The starting design was a 76-residue minibinder with two helices lying against its target, an effector binding domain-containing protein from Halobacillus. All structures and binding changes here were predicted computationally, not observed.

Target sequence: MEIITLPEWKAACRRWEGGYTALSDLKGLIEGVMEEIIGSADLEHVSEQWGFSYHTRADGFVHYSGFQVDESVEIPSTMSIQTIPEQTYLHVQHLKEKNVADTYTAVYQWFKNTGRQPHREPGVEYYDDLPIKFEKYLVPRKMDHHDFDIYIPLQQRDY

Starting binder: SKKLSKEEEKKKIMEEAEKEIKELDKKIKEVEKALKDIEDNGDDDDDKKKELKKELKKLGKMMSKAVYLYNMYLIF

In silico complex, binder last:
């Protein structure tokens, strides 16, 4: 586990919003984004897909599935640009040989042991103790068994 | 060679998690409906609203914890 700061960047994303009872629909959307990347000649250079999860609902959450772009790239008509601000993160690697729940348990323990806090947008209600989760994974990959990176935005400390 | 394989144990855990998530979803919808009924009737009971919002926050955290504990958060 490490702390990393990323400068502002942009992603072309499809937005999903739904309940935890509809996760199969979200899985289909994420797979669809991967297939769009693979099938587009303009996106042959894209080797990574991102997921941005915002836990702003008691019964579910908001998710963006996409890939990093620069200002010169035309984006698919089904997608929109999300601007990710300069931000400091806890960065964790998940290896596919491990249980994903164990990886996130280590994340919770890290916050407990360090006393650090996850970032929260002012005035926004959150329903998860990790209110914002970013995940990054390879394209192509097996949808049910793969390595990925976890980025948890950290509360900024002034001193 | 043993009774329960890792796959059979994982399947049982997932079934239990799905059941708990459905029960929590139902409770969340009940609290959300109660909040909406207060607003629709023009009731100005701030104490009741605060209590329901506190319950909704608790249920939401229980929901996310259930997803976490049963390896059901979405990402893969």
């Amino acid at each position: 586990m490490e702390i990393i700061t990323l400068p502002e960047w942009k992603a072309a994303c499809r937005r999903w919003e739904g309940g935890y009872t509809a996760l199969s629909d979200l899985k289909g959307l994420i797979e669809g984004v991967m297939e769009e990347i693979i099938g587009s000649a303009d996106l042959e250079h894209v080797s990574e897909q991102w997921g941005f999860s915002y836990h702003t609902r008691a019964d579910g959450f908001v998710h963006y599935s996409g890939f990093q772009v620069d200002e010169s790239v035309e984006i698919p008509s089904t997608m929109s640009i999300q601007t990710i601000p300069e931000q400091t993160y806890l960065h964790v690697q998940h290896l596919k040989e491990k249980n994903v729940a164990d990886t996130y348990t280590a994340v919770y323990q890290w916050f407990k042991n360090t006393g650090r806090q996850p970032h929260r947008e002012p005035g926004v209600e959150y329903y998860d103790d990790l209110p914002i989760k970013f995940e990054k994974y390879l394209v192509p990959r097996k949808m049910d068994h793969h390595d990925f990176d976890i980025y948890i935005p950290l509360q900024q400390r002034d001193y | 060679s043993k009774k329960l394989s890792k796959e059979e144990e994982k399947k049982k855990i997932m079934e239990e998690a799905e059941k708990e998530i459905k029960e929590l979803d139902k409770k969340i919808k009940e609290v959300e409906k109660a909040l909406k009924d207060i607003e629709d009737n023009g009731d100005d009971d701030d104490d009741k609203k605060k209590e329901l919002k506190k319950e909704l926050k608790k249920l939401g955290k229980m929901m996310s914890k259930a997803v976490y504990l049963y390896n059901m958060y979405l990402i893969f």

Binder I21, M63 and V67 gathered around target Y20, while binder I28 and L56 met target A58. Binder K57 and K61 formed salt bridges with target E125 and D129, respectively. Near the binder's C-terminus, L74 rested on target L26 and F61, and F76 on target K27 and H146. The best design at each step served as the parent sequence.

## Mutant 1

K6R, E32M and Y68I were predicted to preserve the parent sequence's affinity. M32 replaced a like charge near target D59 with packing, I68 traded target Y108 for A101, and R6 made no lasting contact. Gains and losses may have cancelled, and the substitutions were not kept.

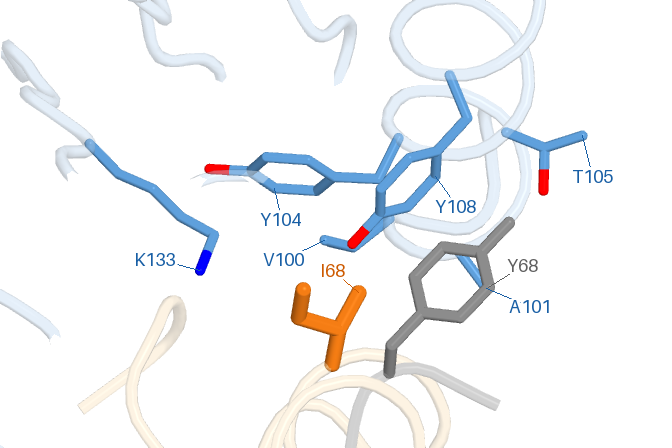
Y68I near target A101, Y104 and Y108, with the old side chain gray, the new one orange and target residues blue. These views use one predicted model apiece and draw its polar contacts as dashes; the text counts only contacts that most of the models share.

## Mutant 2

Modelled affinity was maintained after L56F. The ring kept target A58 and also reached target Y127, but the extra packing brought no evident benefit. L56 stayed.

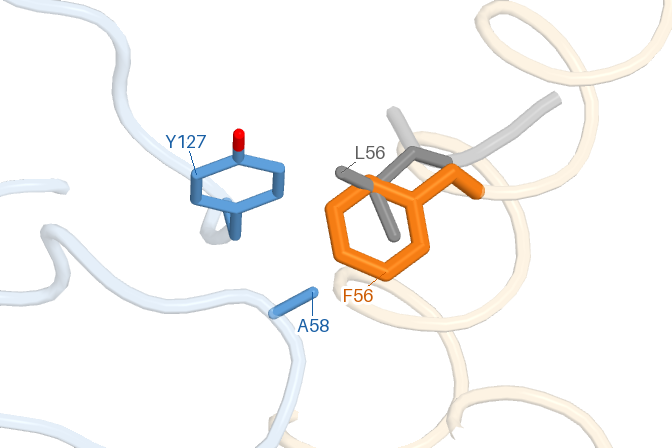
L56F beside target A58 and Y127.

## Mutant 3

D25G, L56Y and I75Q gave a looser predicted binder and were dropped. Y56 reached target Y127 and Q75 hydrogen-bonded to the backbone of target D144, but G25 lost target T21. Glycine may also have destabilized the first helix.

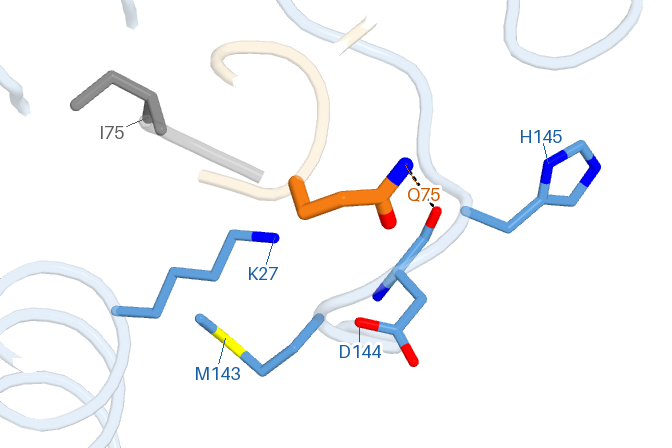
I75Q near target M143, D144 and H145.

## Mutant 4

K61V, N71I and L74V were predicted to reduce affinity. The salt bridge to target D129, a hydrogen bond to target N99 and the L74 packing all disappeared, and the binder shifted. New contacts, including I71 on target L23 and F61, apparently did not compensate. The parent sequence stood.

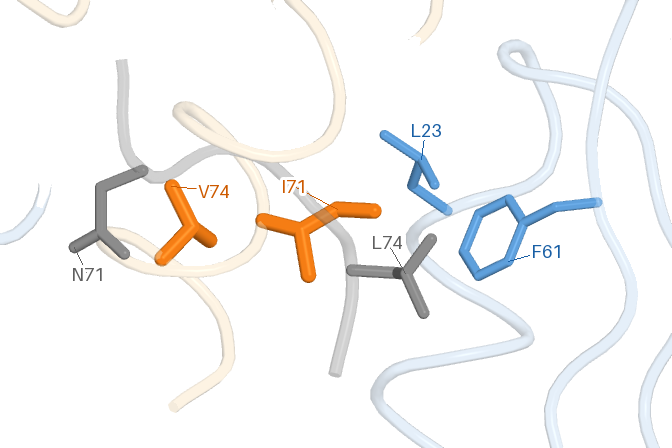
L74V and N71I with target L23 and F61.

## Mutant 5

Computed affinity decreased after I28E, M63Q and I75A, which were discarded. E28 and Q63 kept their predecessors' partners, and A75 only grazed the target. Placing a carboxylate against target D59 and a polar amide against target Y20 plausibly carried a cost.

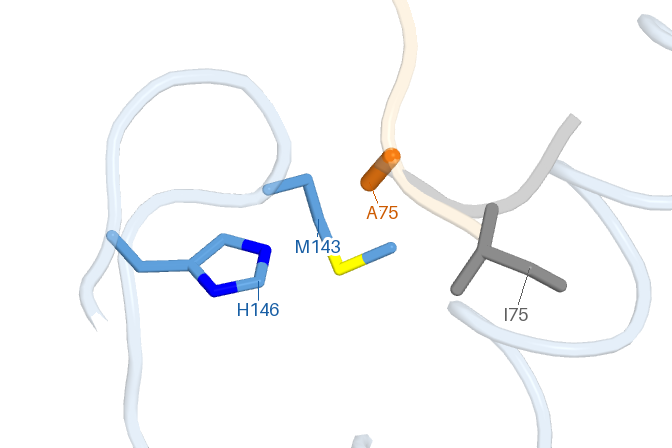
I75A near target M143 and H146.

## Mutant 6

K29V, Y68V and F76D made the binder looser in the model and were not kept. V29 lost a marginal contact, V68 exchanged target Y104 and Y108 for A101, and D76 gave up target K27 and H146. The binder moved, perhaps for want of its two aromatic supports.

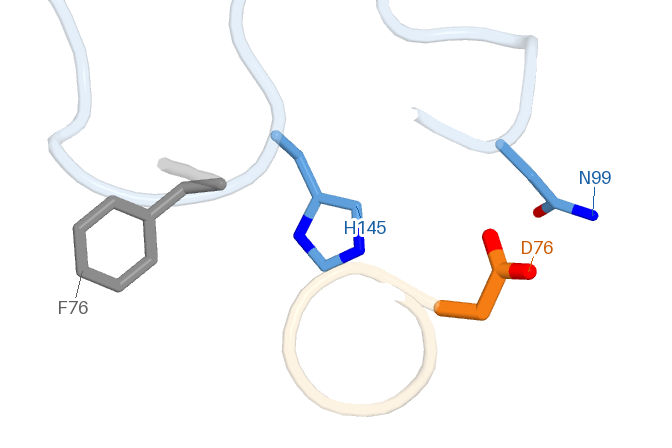
F76D with target N99 and H145.

## Mutant 7

Y68M, M72Q and F76H were expected to preserve affinity, leaving the parent sequence unchanged. M68 lay on target A101 and Y104, H76 found target V100 and F148, and Q72 only brushed the surface. The new packing may have offset what was lost.

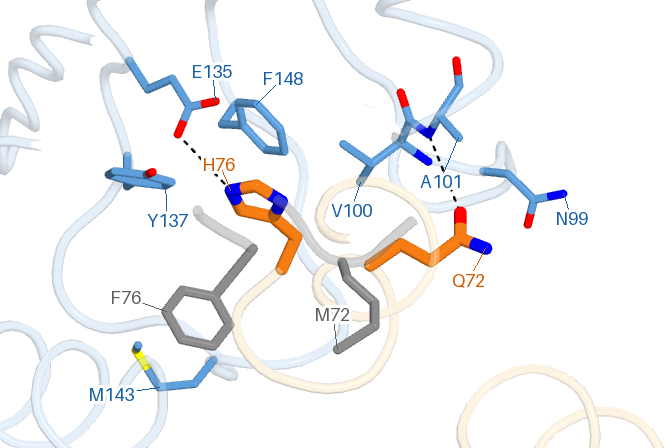
F76H and M72Q near target N99, V100 and F148.

## Mutant 8

Predicted affinity fell after D25Y, L74K and F76Y, which were dropped. Neither Y25 nor K74 held a contact, Y76 moved to target V100, and the pose changed. Charged lysine was probably a poor partner for hydrophobic target L26 and F61.

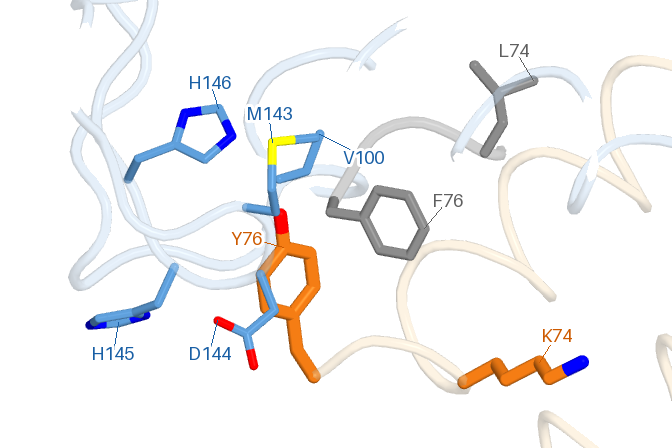
F76Y and L74K with target V100 and H146.

## Mutant 9

L56I, K61V and V67I gave a much looser predicted binder and were discarded. I56 scarcely reached target A58, and V61 lost the salt bridge to target D129, although V61 gained target Y127 and I67 gained target L23. Additional beta-branched residues may have strained the helix; the contacts alone did not explain so large a drop.

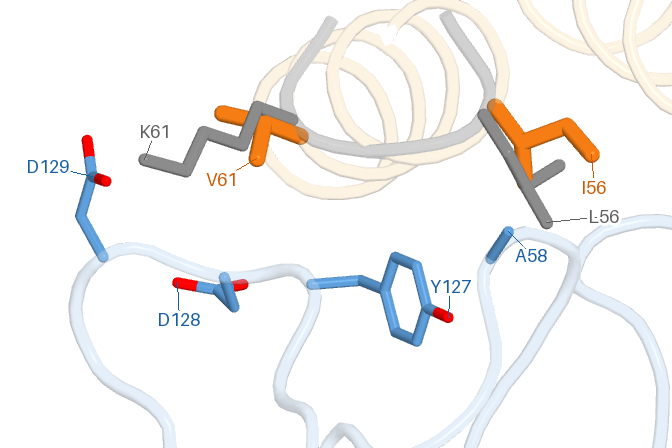
K61V and L56I near target A58, Y127 and D129.

## Mutant 10

S64A, L69T and F76N were computed to reduce affinity, so the parent sequence stood. A64 largely withdrew from target D128, and T69 made no stable contact. N76 kept the backbone hydrogen bond to target H146 and touched target F148, but the lost aromatic bulk may have mattered.

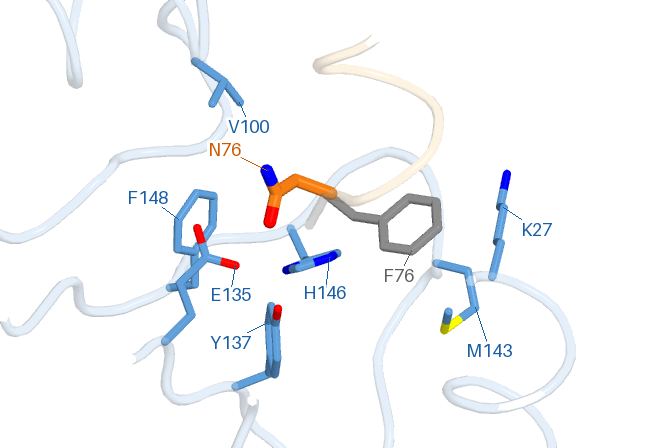
F76N among target K27, H146 and F148.

## Mutant 11

Modelled affinity decreased with G60S, and glycine was retained. Serine added hydrogen bonds to the backbones of target A58 and Y127, yet binder S64 lost target D128. Even a small side chain here seemed to disturb how the helix sat.

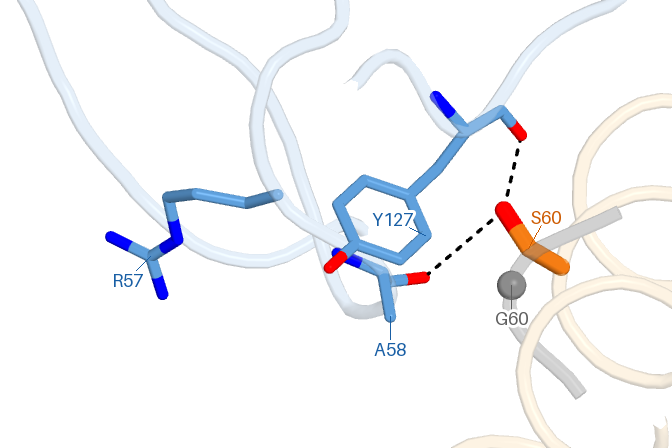
G60S beside target A58 and Y127.

## Mutant 12

L56Y, S64F and Y68E were predicted to loosen binding and were dropped. Y56 added target Y127 and F64 stayed on target D128, but E68 lost the tyrosine's packing. The binder shifted, possibly crowded by F64, and its K61 salt bridge broke.

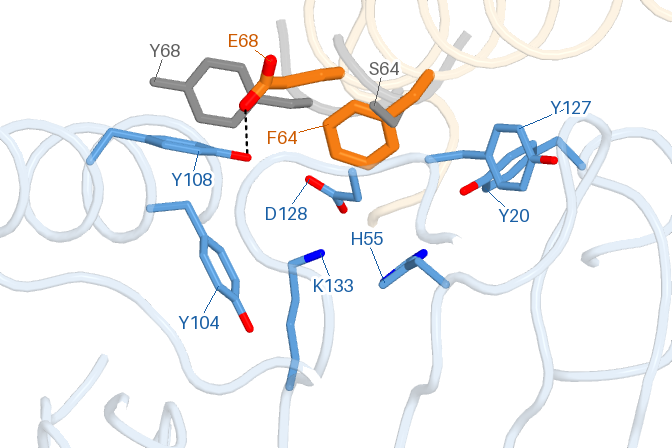
S64F and Y68E near target Y104, Y108 and D128.

## Mutant 13

G60R was predicted to reduce affinity sharply and was discarded. The binder could not be placed reliably, leaving no contacts to interpret. Together with G60S, this suggested little room beside target A58 and Y127.

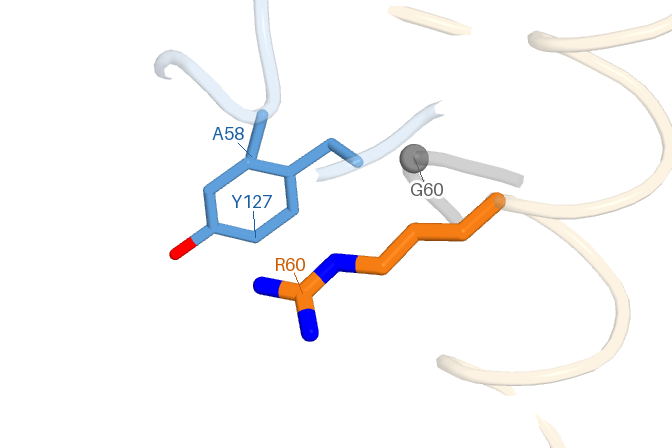
G60R with target A58 and Y127.

## Mutant 14

Computed affinity increased after M14H, M72Y and Y73F. None of these positions had previously held the target consistently. Y72 now lay against target V100 and F148 and hydrogen-bonded to target E135, a mixed environment suited to tyrosine. F73 met target D144. H14 remained unengaged, so the aromatic pair was the likelier cause. This mutant became the parent sequence.

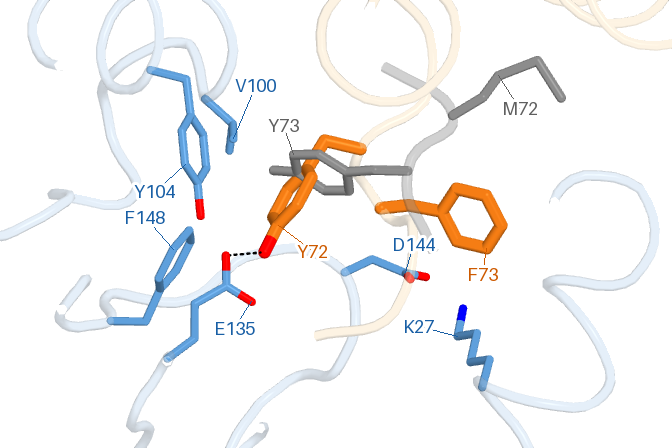
Y73F and M72Y among target V100, E135, D144 and F148.

## Mutant 15

V67I, Y68F and F73W gave a looser predicted binder than the new parent sequence and were not kept. I67 lost target L23, F68 lost target Y104, and W73 left target D144 for L23. The larger indole may have disrupted neighboring packing.

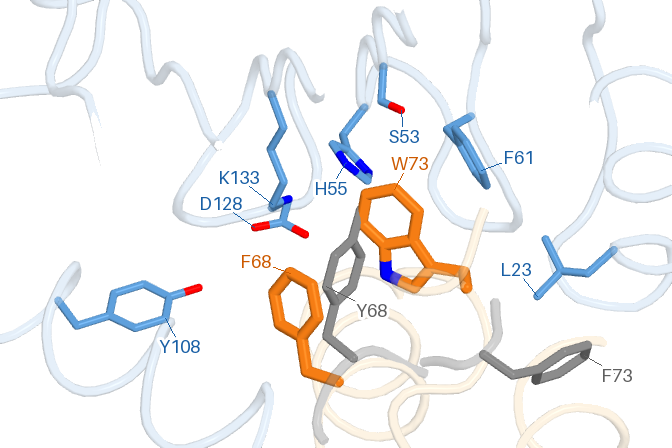
Y68F and F73W near target L23, H55 and K133.

## Mutant 16

S64A was predicted to reduce affinity, so serine stayed. In the parent sequence, S64 hydrogen-bonded to target D128. Alanine still touched that residue but lacked the hydroxyl, which probably explained the loss. Binder K61 also stopped packing against target D129.

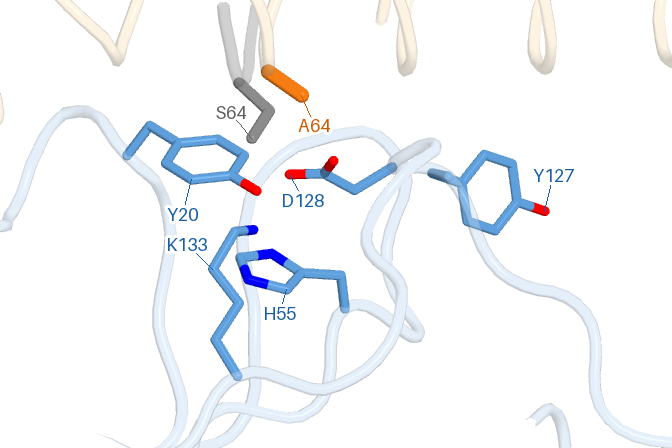
S64A near target Y20 and D128.

## Mutant 17

Modelled affinity rose after E18A, I28T and N71M, and all were carried forward. T28 kept target D59 but lost target A58 in this model, while binder M63 gained target D59 and binder S64 gained target Y20. Threonine may have suited the acidic neighbor better. A18 and M71 made no lasting contact but might have stabilized their helices; the cause remained unclear.

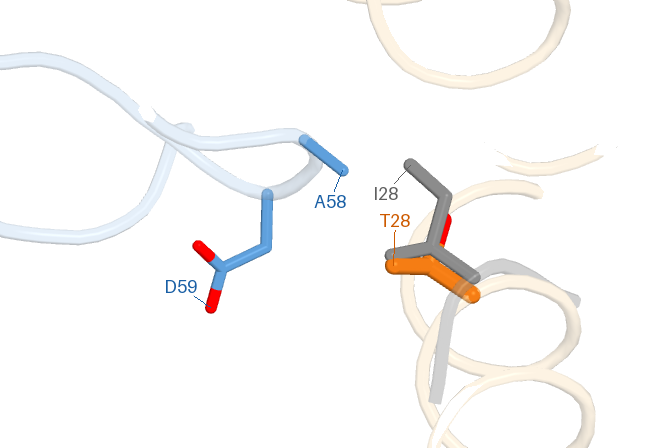
I28T beside target A58 and D59.

## Mutant 18

L69M made the binder tighter than the parent sequence in the prediction and was kept. Both side chains lay against target A101, so the contacts did not explain the gain. Flexible methionine may simply have fitted better.

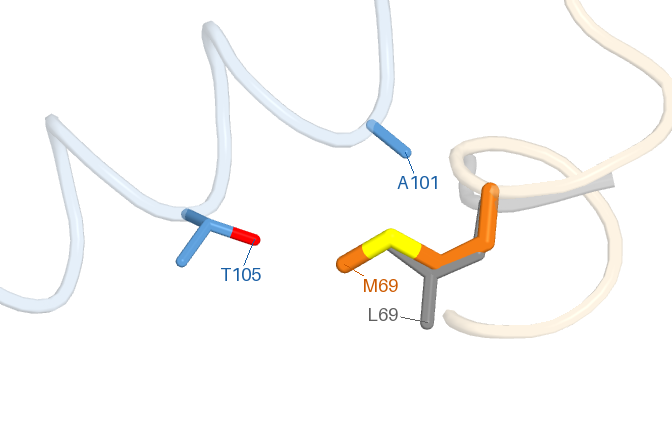
L69M near target A101 and T105.

## Final design

Mutant 18 was the best overall and was predicted to bind far better than the start. It carried M14H, E18A, I28T, L69M, N71M, M72Y and Y73F.

Final binder: SKKLSKEEEKKKIHEEAAKEIKELDKKTKEVEKALKDIEDNGDDDDDKKKELKKELKKLGKMMSKAVYMYMYFLIF

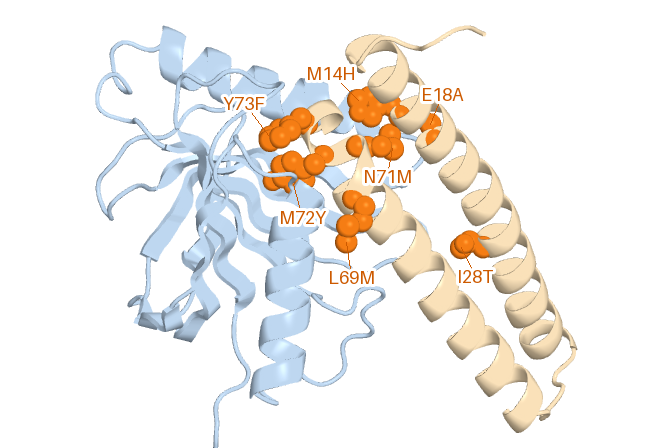
The final complex, with the target pale blue, the binder pale orange and substituted side chains as orange spheres.

In the confidently modelled final interface, the binder's second helix carried most contacts. The predictions favored aromatics toward the C-terminus: Y72 hydrogen-bonding to target E135 and Y137, F73 against target V100 and F148, and F76 against target L26, I30 and F61. Nearby, binder Y68 met target Y104, M69 was preferred at target A101, and binder I75 had replaced L74 against target L26.

Elsewhere, the favored binder kept hydrophobic I21, M63 and V67 around target Y20, glycine at 60, a serine hydroxyl at 64 for target D128, and lysines at 57 and 61 for target E125 and D129. The predictions argued most directly against adding a side chain at binder position 60 or removing the hydroxyl at 64. Combined substitutions suggested, less firmly, avoiding acids at 28, 68 and 76, valine at 61, and smaller or charged residues at 74.